Student: What is the target?

Tutor: It is an acyl carrier protein from Hyellaceae, a small protein of the kind that carries growing acyl chains between enzymes.

Student: I have its sequence and that of a 92-residue minibinder.

Target: MVSETVGNIVSNCLDIEPEHVTPTANLANDLGMDSLSWQELLITLEERFAIQISDEIAGTLVTVQELIERVVLIIQAKNKQSLQLQL

Starting binder: SEELKEKFLEEAKKHIEVVYEAIRSHPDKASKKHKERIEKVFELIVERFNRRYLELIEKGELTEEDFEEYKKKSEKLEKIVKEELDKKLDNN

Here is the predicted structure of the unmutated complex.
Amino acid sequence: MVSETVGNIVSNCLDIEPEHVTPTANLANDLGMDSLSWQELLITLEERFAIQISDEIAGTLVTVQELIERVVLIIQAKNKQSLQLQL
Amino acid sequence: SEELKEKFLEEAKKHIEVVYEAIRSHPDKASKKHKERIEKVFELIVERFNRRYLELIEKGELTEEDFEEYKKKSEKLEKIVKEELDKKLDNN
Repeated sequence: MVSETVGNIVSNCLDIEPEHVTPTANLANDLGMDSLSWQELLITLEERFAIQISDEIAGTLVTVQELIERVVLIIQAKNKQSLQLQL
Repeated sequence: SEELKEKFLEEAKKHIEVVYEAIRSHPDKASKKHKERIEKVFELIVERFNRRYLELIEKGELTEEDFEEYKKKSEKLEKIVKEELDKKLDNN
């Protein structure tokens, strides 16, 4: 579900077909991500998942899969610190 | 605290400068689509930082008075960005 949601957000931010957003796709070189679209993507992801993604971390992400994995890790870290994780 | 307020404002300024650099680096014949993209991203950045500021107030880390100071500075930067955007794209 997270991967599907992230992929949809990527395709919408870049105005590209969803089938082009493959795990190995390079965000900049294959999909055309630039400074403006990167800002739009990060802010949209932060709002959708109620997380914060630092600019330092964002700068290390090259592929769609790396983006998905990082978003999952941030969500998991947030959930682990909440009382709801202790069910 | 004053340190947290300064850090927050510096982050906001850095992100607004990304938009400003996009305006400055754009070819003089900017498309209408590109102008709309810049305006959209600028609005998203402003909304993001307004939300983060209000969250800090809710946590008791900043005050409503601090938010008013932030809004005044943010409005000044917004005016500068809009003026620069209009200069670049008003040749349409």

Where do they meet?

Tutor: The binder's first two helices face a mostly helical site. There the target offers hydrophobic L36 and I43, polar S35, S37 and Q39, and acidic E40, E46, E47 and D55. All structures and changes in binding here are predictions, not measurements. Each mutant is compared with the baseline, the best design up to that point.

Student: What does L77Y do, in the binder's third helix?

Tutor: It is predicted to be helpful, and it enters the baseline. Neither leucine nor tyrosine keeps in touch with the target, so contacts don't explain the gain.

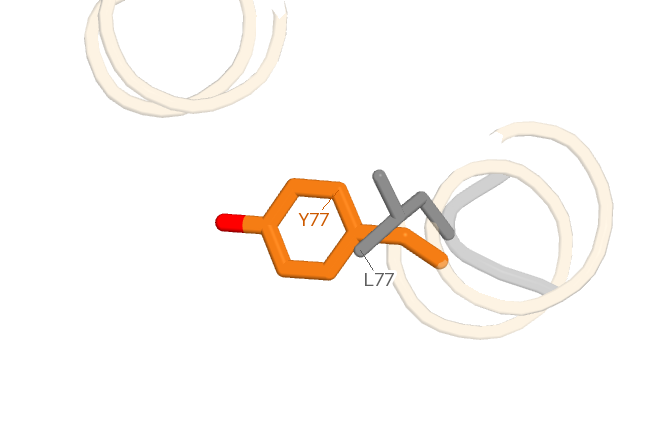
L77Y is shown with no target residue near enough to draw; in close-ups, the old side chain is gray, the new one orange and target residues blue. Throughout, dashed lines are the polar contacts of just the one model drawn; the text follows the consensus of the predictions, so the two can differ.

Student: And V19S, in the first helix?

Tutor: It is predicted to be very harmful, so valine stays. V19 only grazes the target's L36, yet with serine no reliable complex emerges. Perhaps a small polar group undermines the hydrophobic packing that supports this helix.

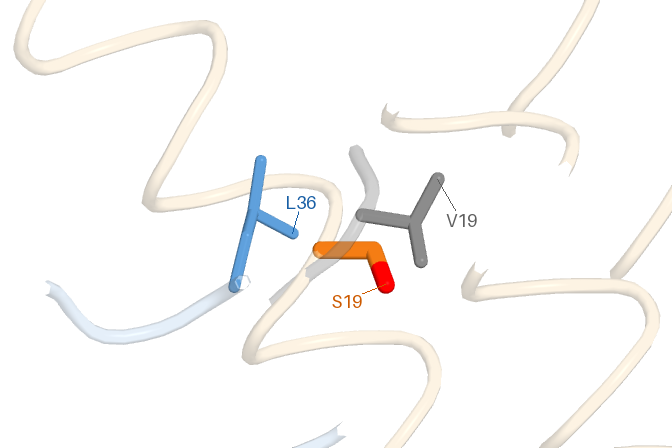
V19S is shown with the target's L36.

Student: What about R37K, in the second helix?

Tutor: It is predicted to strengthen binding and is carried forward. Like arginine, lysine forms a hydrogen bond to the backbone of the target's C13 and a salt bridge with E40. It also rests against S37 and hydrogen-bonds to it. Its compact charged tip may fit among these partners better than arginine's broad one.

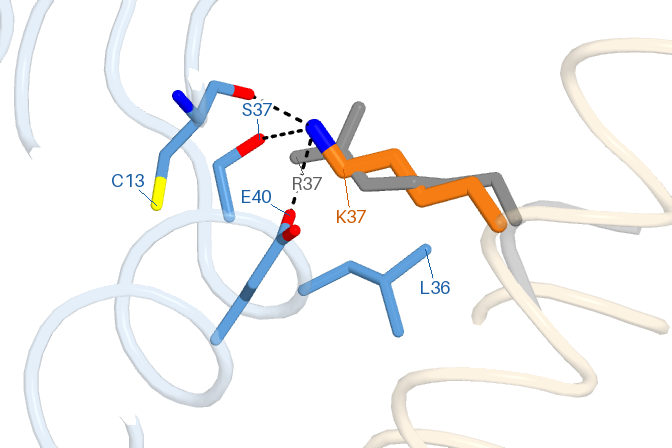
R37K is shown with the target's C13, L36, S37 and E40.

Student: How do E11N and R48I fare together?

Tutor: The predicted effect is strongly negative, and both are dropped. N11 removes a negative charge near the target's D55. I48 still lies against I43 and now touches the target's E47, but loses arginine's salt bridge with E46 and hydrogen bond to the I53 backbone. The binder shifts, gaining contacts through K76 and Y77 while losing some through H15, V18 and K33. Losing arginine is a plausible cause, though the pair doesn't isolate it.

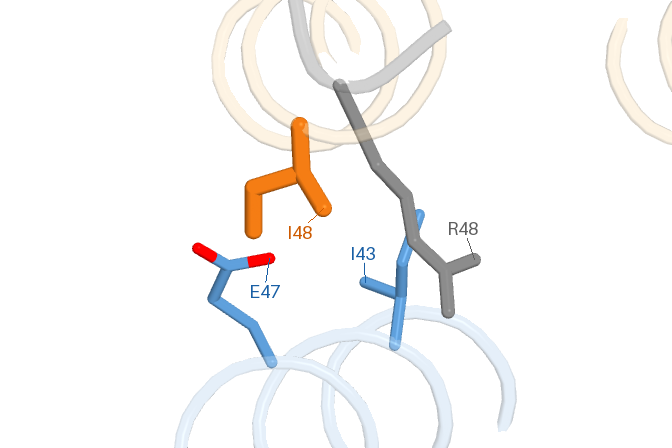
R48I is shown with the target's I43 and E47, with the old binder overlaid on the new pose.

Student: What happens with H15R and K33H?

Tutor: They are predicted to weaken binding, so the baseline stands. H15 hydrogen-bonds to the target's D55, whereas R15 forms salt bridges with D55 and E46, touches Q39 and bonds to the I53 backbone. Meanwhile, the binder's R48 loses its own bond to that backbone, and E55 loses one to the target's Q52. H33 also gives up lysine's salt bridge with the target's D15. The two arginines may compete, but either mutation could be responsible.

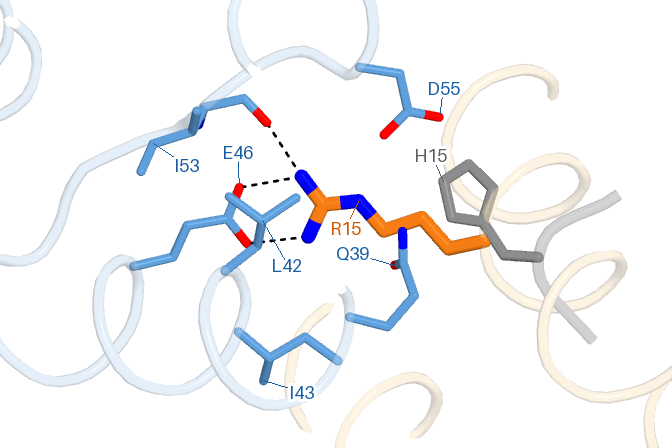
H15R is shown with the target's Q39, E46, I53 and D55.

Student: And E11I with V18Y?

Tutor: This mutant is predicted to be harmful and is set aside. I11 removes the acid near the target's D55 without making a lasting contact. V18 nestles against the target's S35 and Q39, while tyrosine keeps only Q39, and the binder's K37 stops leaning on S37. The ring may be too bulky, although I11 could contribute.

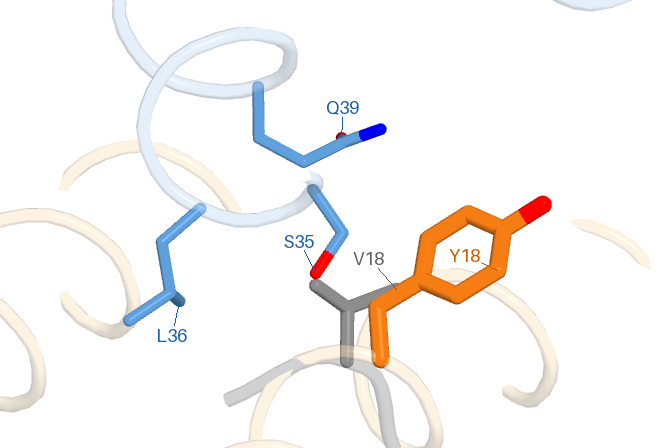
V18Y is shown with the target's S35, L36 and Q39.

Student: What about E11R with K37R?

Tutor: The predicted effect is negative, so neither is kept. R11 brings a complementary charge toward the target's D55 but only brushes it. R37 lacks lysine's hydrogen bond to S37, and the binder's L44 loses touch with E40. Reversing the earlier gain at position 37 may be enough to explain this.

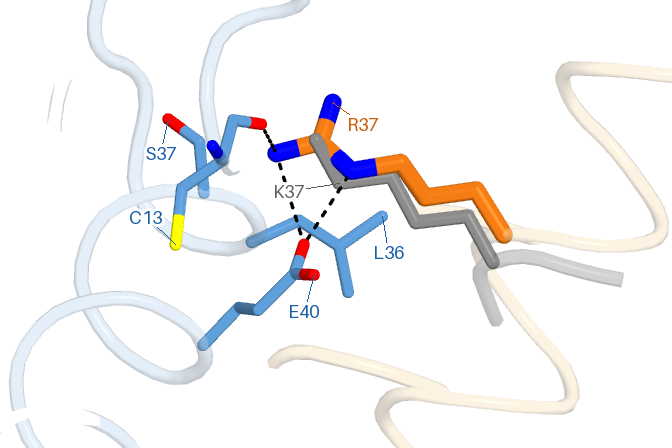
K37R is shown with the target's C13, L36, S37 and E40.

Student: What does I45Q do, in the second helix?

Tutor: It is predicted to weaken binding, and isoleucine remains. Both side chains sit against the target's Q39 and I43, and glutamine adds a hydrogen bond to Q39. That bond may not repay the cost of taking a polar amide out of water and placing it beside hydrophobic I43.

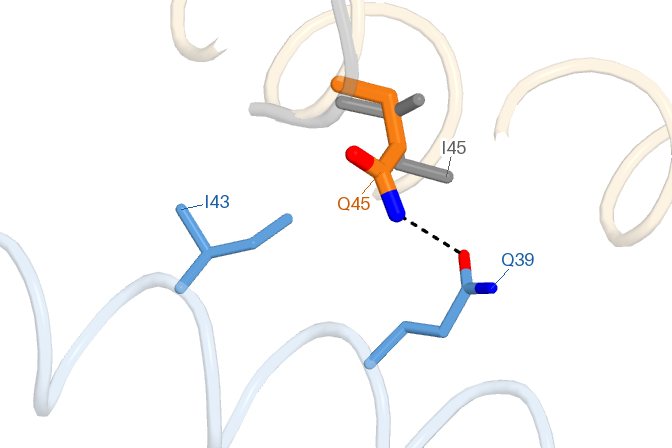
I45Q is shown with the target's Q39 and I43.

Student: How about H15N with I16L?

Tutor: The pair is predicted to be helpful, and both join the baseline. N15 preserves the hydrogen bond to the target's D55, while position 16 has no lasting target contact either way. Elsewhere on the binder, R48 gains a salt bridge with D55, R52 bonds to the I53 backbone and K37 settles against L36. The smaller asparagine might make room for R48, but the credit can't be divided.

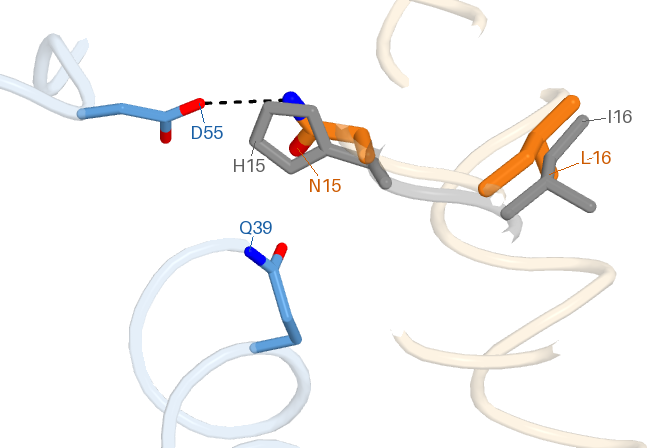
H15N and I16L are shown with the target's Q39 and D55.

Student: And K37R by itself?

Tutor: The predicted effect is negative, so lysine stays. Arginine keeps its links to the target's C13 and E40 but loses the hydrogen bond to S37 and the contact with L36. The binder's N15 gains a bond to Q39, apparently without compensating. This suggests that shape matters at position 37 as well as charge.

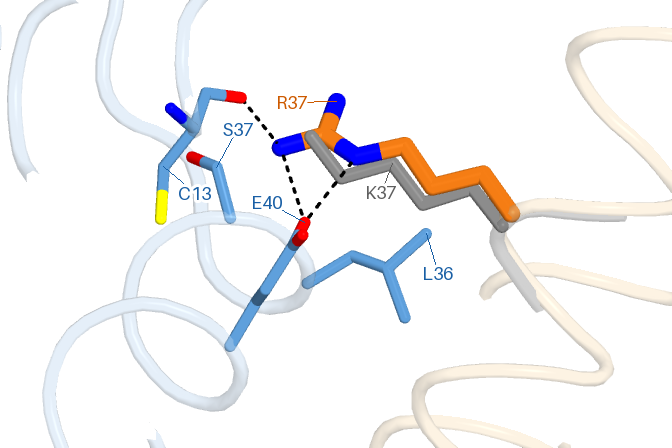
K37R is shown with the target's C13, L36, S37 and E40.

Student: What about K37I with I38Q?

Tutor: They are predicted to weaken binding greatly and are discarded. No dependable binding arrangement is found, so there are no new contacts to read. Isoleucine cannot supply lysine's polar bonds to the target's C13, S37 and E40, and glutamine makes a position at the edge of L36 polar. Either could be costly.

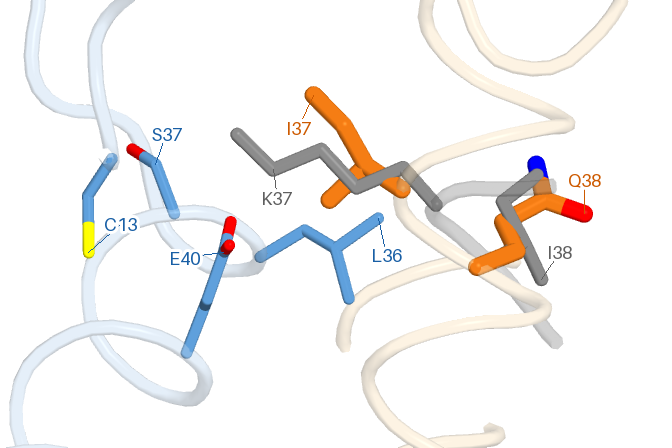
K37I and I38Q are shown with the target's C13, L36, S37 and E40.

Student: What does R48Y do?

Tutor: It is predicted to be very harmful, and arginine is retained. R48 lies along the target's I43, pairs with both E46 and D55, and bonds to the I53 backbone. With tyrosine, the binder's placement becomes uncertain. As with isoleucine, an uncharged side chain probably cannot satisfy this acidic patch.

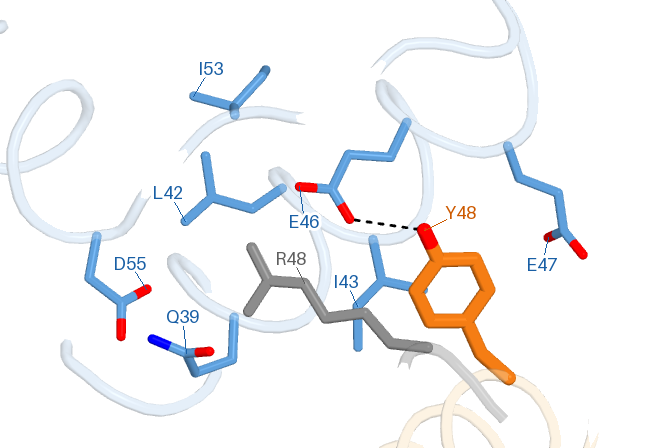
R48Y is shown with the target's I43, E46, I53 and D55 among its neighbors.

Student: And N15Y?

Tutor: It is predicted to be harmless but no real improvement, so the baseline keeps asparagine. Tyrosine also hydrogen-bonds to the target's D55, rests against D55 and Q39, and adds a backbone-mediated hydrogen bond with Q39. Position 15 evidently has room for a large ring, so size alone is unlikely to explain the earlier result with arginine.

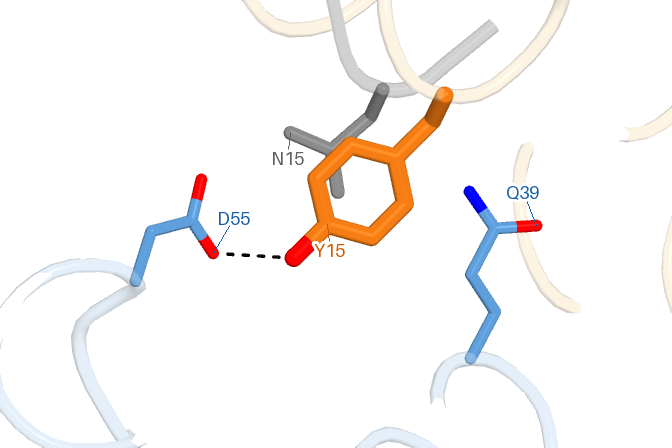
N15Y is shown with the target's Q39 and D55.

Student: How do F8L and S31I fare?

Tutor: Together they are predicted to strengthen binding, and both are adopted. Neither position, in the first and second helix respectively, holds a target contact before or after. The binder's K37 does come to lie against E40. The effect may be indirect, through the binder's own packing, but the contacts say little about why.

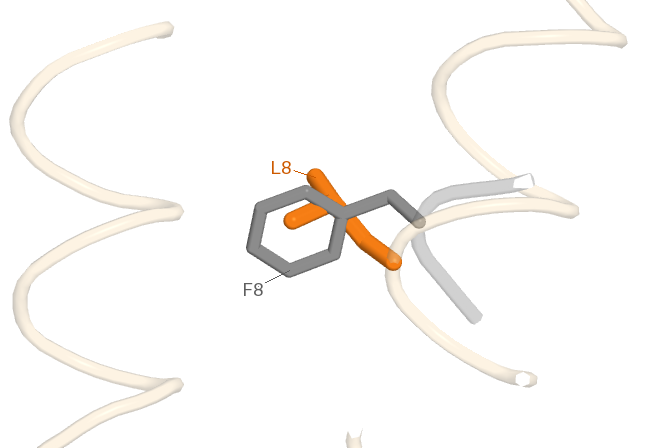
F8L is shown with no target residue near enough to draw.

Student: What about I45F?

Tutor: The predicted effect is strongly negative, so isoleucine stays. In this baseline, I45 just skims the target's I43, while phenylalanine presses against both I43 and Q39. The binder's V18 gains contact with L36, but N15 and R48 both lose D55, and R48 loses the I53 backbone. The ring may wedge that polar network apart.

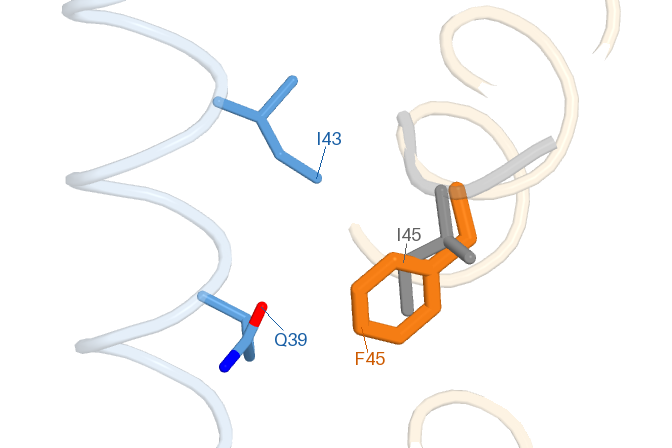
I45F is shown with the target's Q39 and I43.

Student: And K14R, in the first helix?

Tutor: It is predicted to leave binding about the same and is not carried forward. Both side chains are positive, and neither engages the target consistently.

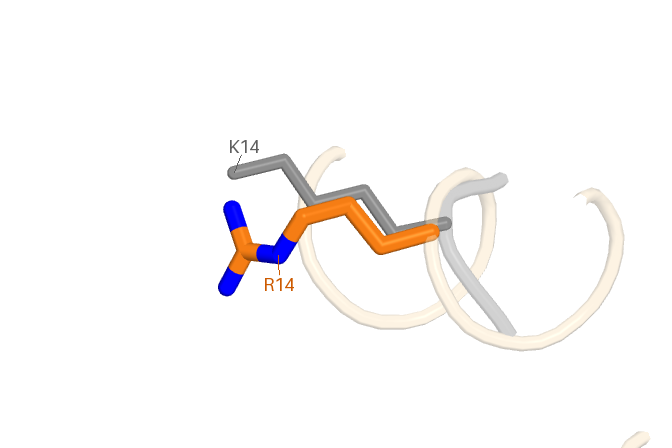
K14R is shown with no target residue near enough to draw.

Student: Which design comes out best overall?

Tutor: The one carrying F8L, H15N, I16L, S31I, R37K and L77Y. It is predicted to bind far better than the start, with a confidently modelled interface.

Final binder: SEELKEKLLEEAKKNLEVVYEAIRSHPDKAIKKHKEKIEKVFELIVERFNRRYLELIEKGELTEEDFEEYKKKSEKYEKIVKEELDKKLDNN

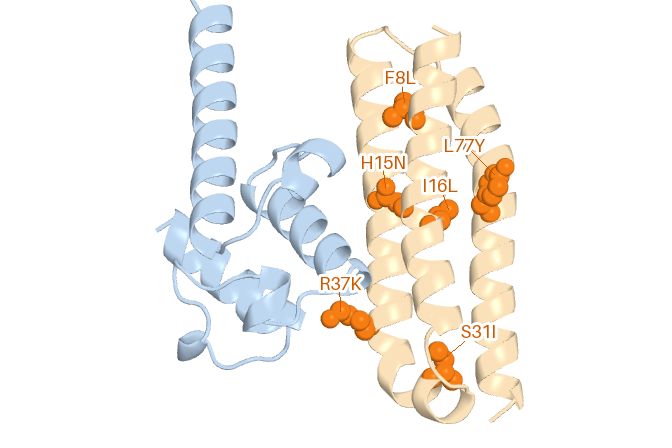
The final complex is shown with the target pale blue, the binder pale orange and the side chains that differ from the start as orange spheres.

Student: So what does this target want from a binder?

Tutor: The predictions favor positive side chains placed precisely against its acids. Lysine at binder position 37 reaches the target's E40 and C13 backbone while resting on L36 and S37. Arginine at 48 links E46, D55 and the I53 backbone. The binder's K40, R51 and R52 add salt bridges to E40, E47 and E46, respectively. Position 15 suits a neutral hydrogen-bond donor for D55, such as asparagine or tyrosine.

Between these, the predictions favor modest hydrophobic side chains: the binder's V18 against S35 and Q39, A22 and V41 against L36, and L44 against I43, with V19 and I45 retained alongside.

They disfavor serine at 19, arginine at 37, uncharged replacements at 48, and glutamine or phenylalanine at 45. Extra contacts are worth having only if the network around the target's E40, E46 and D55 survives them.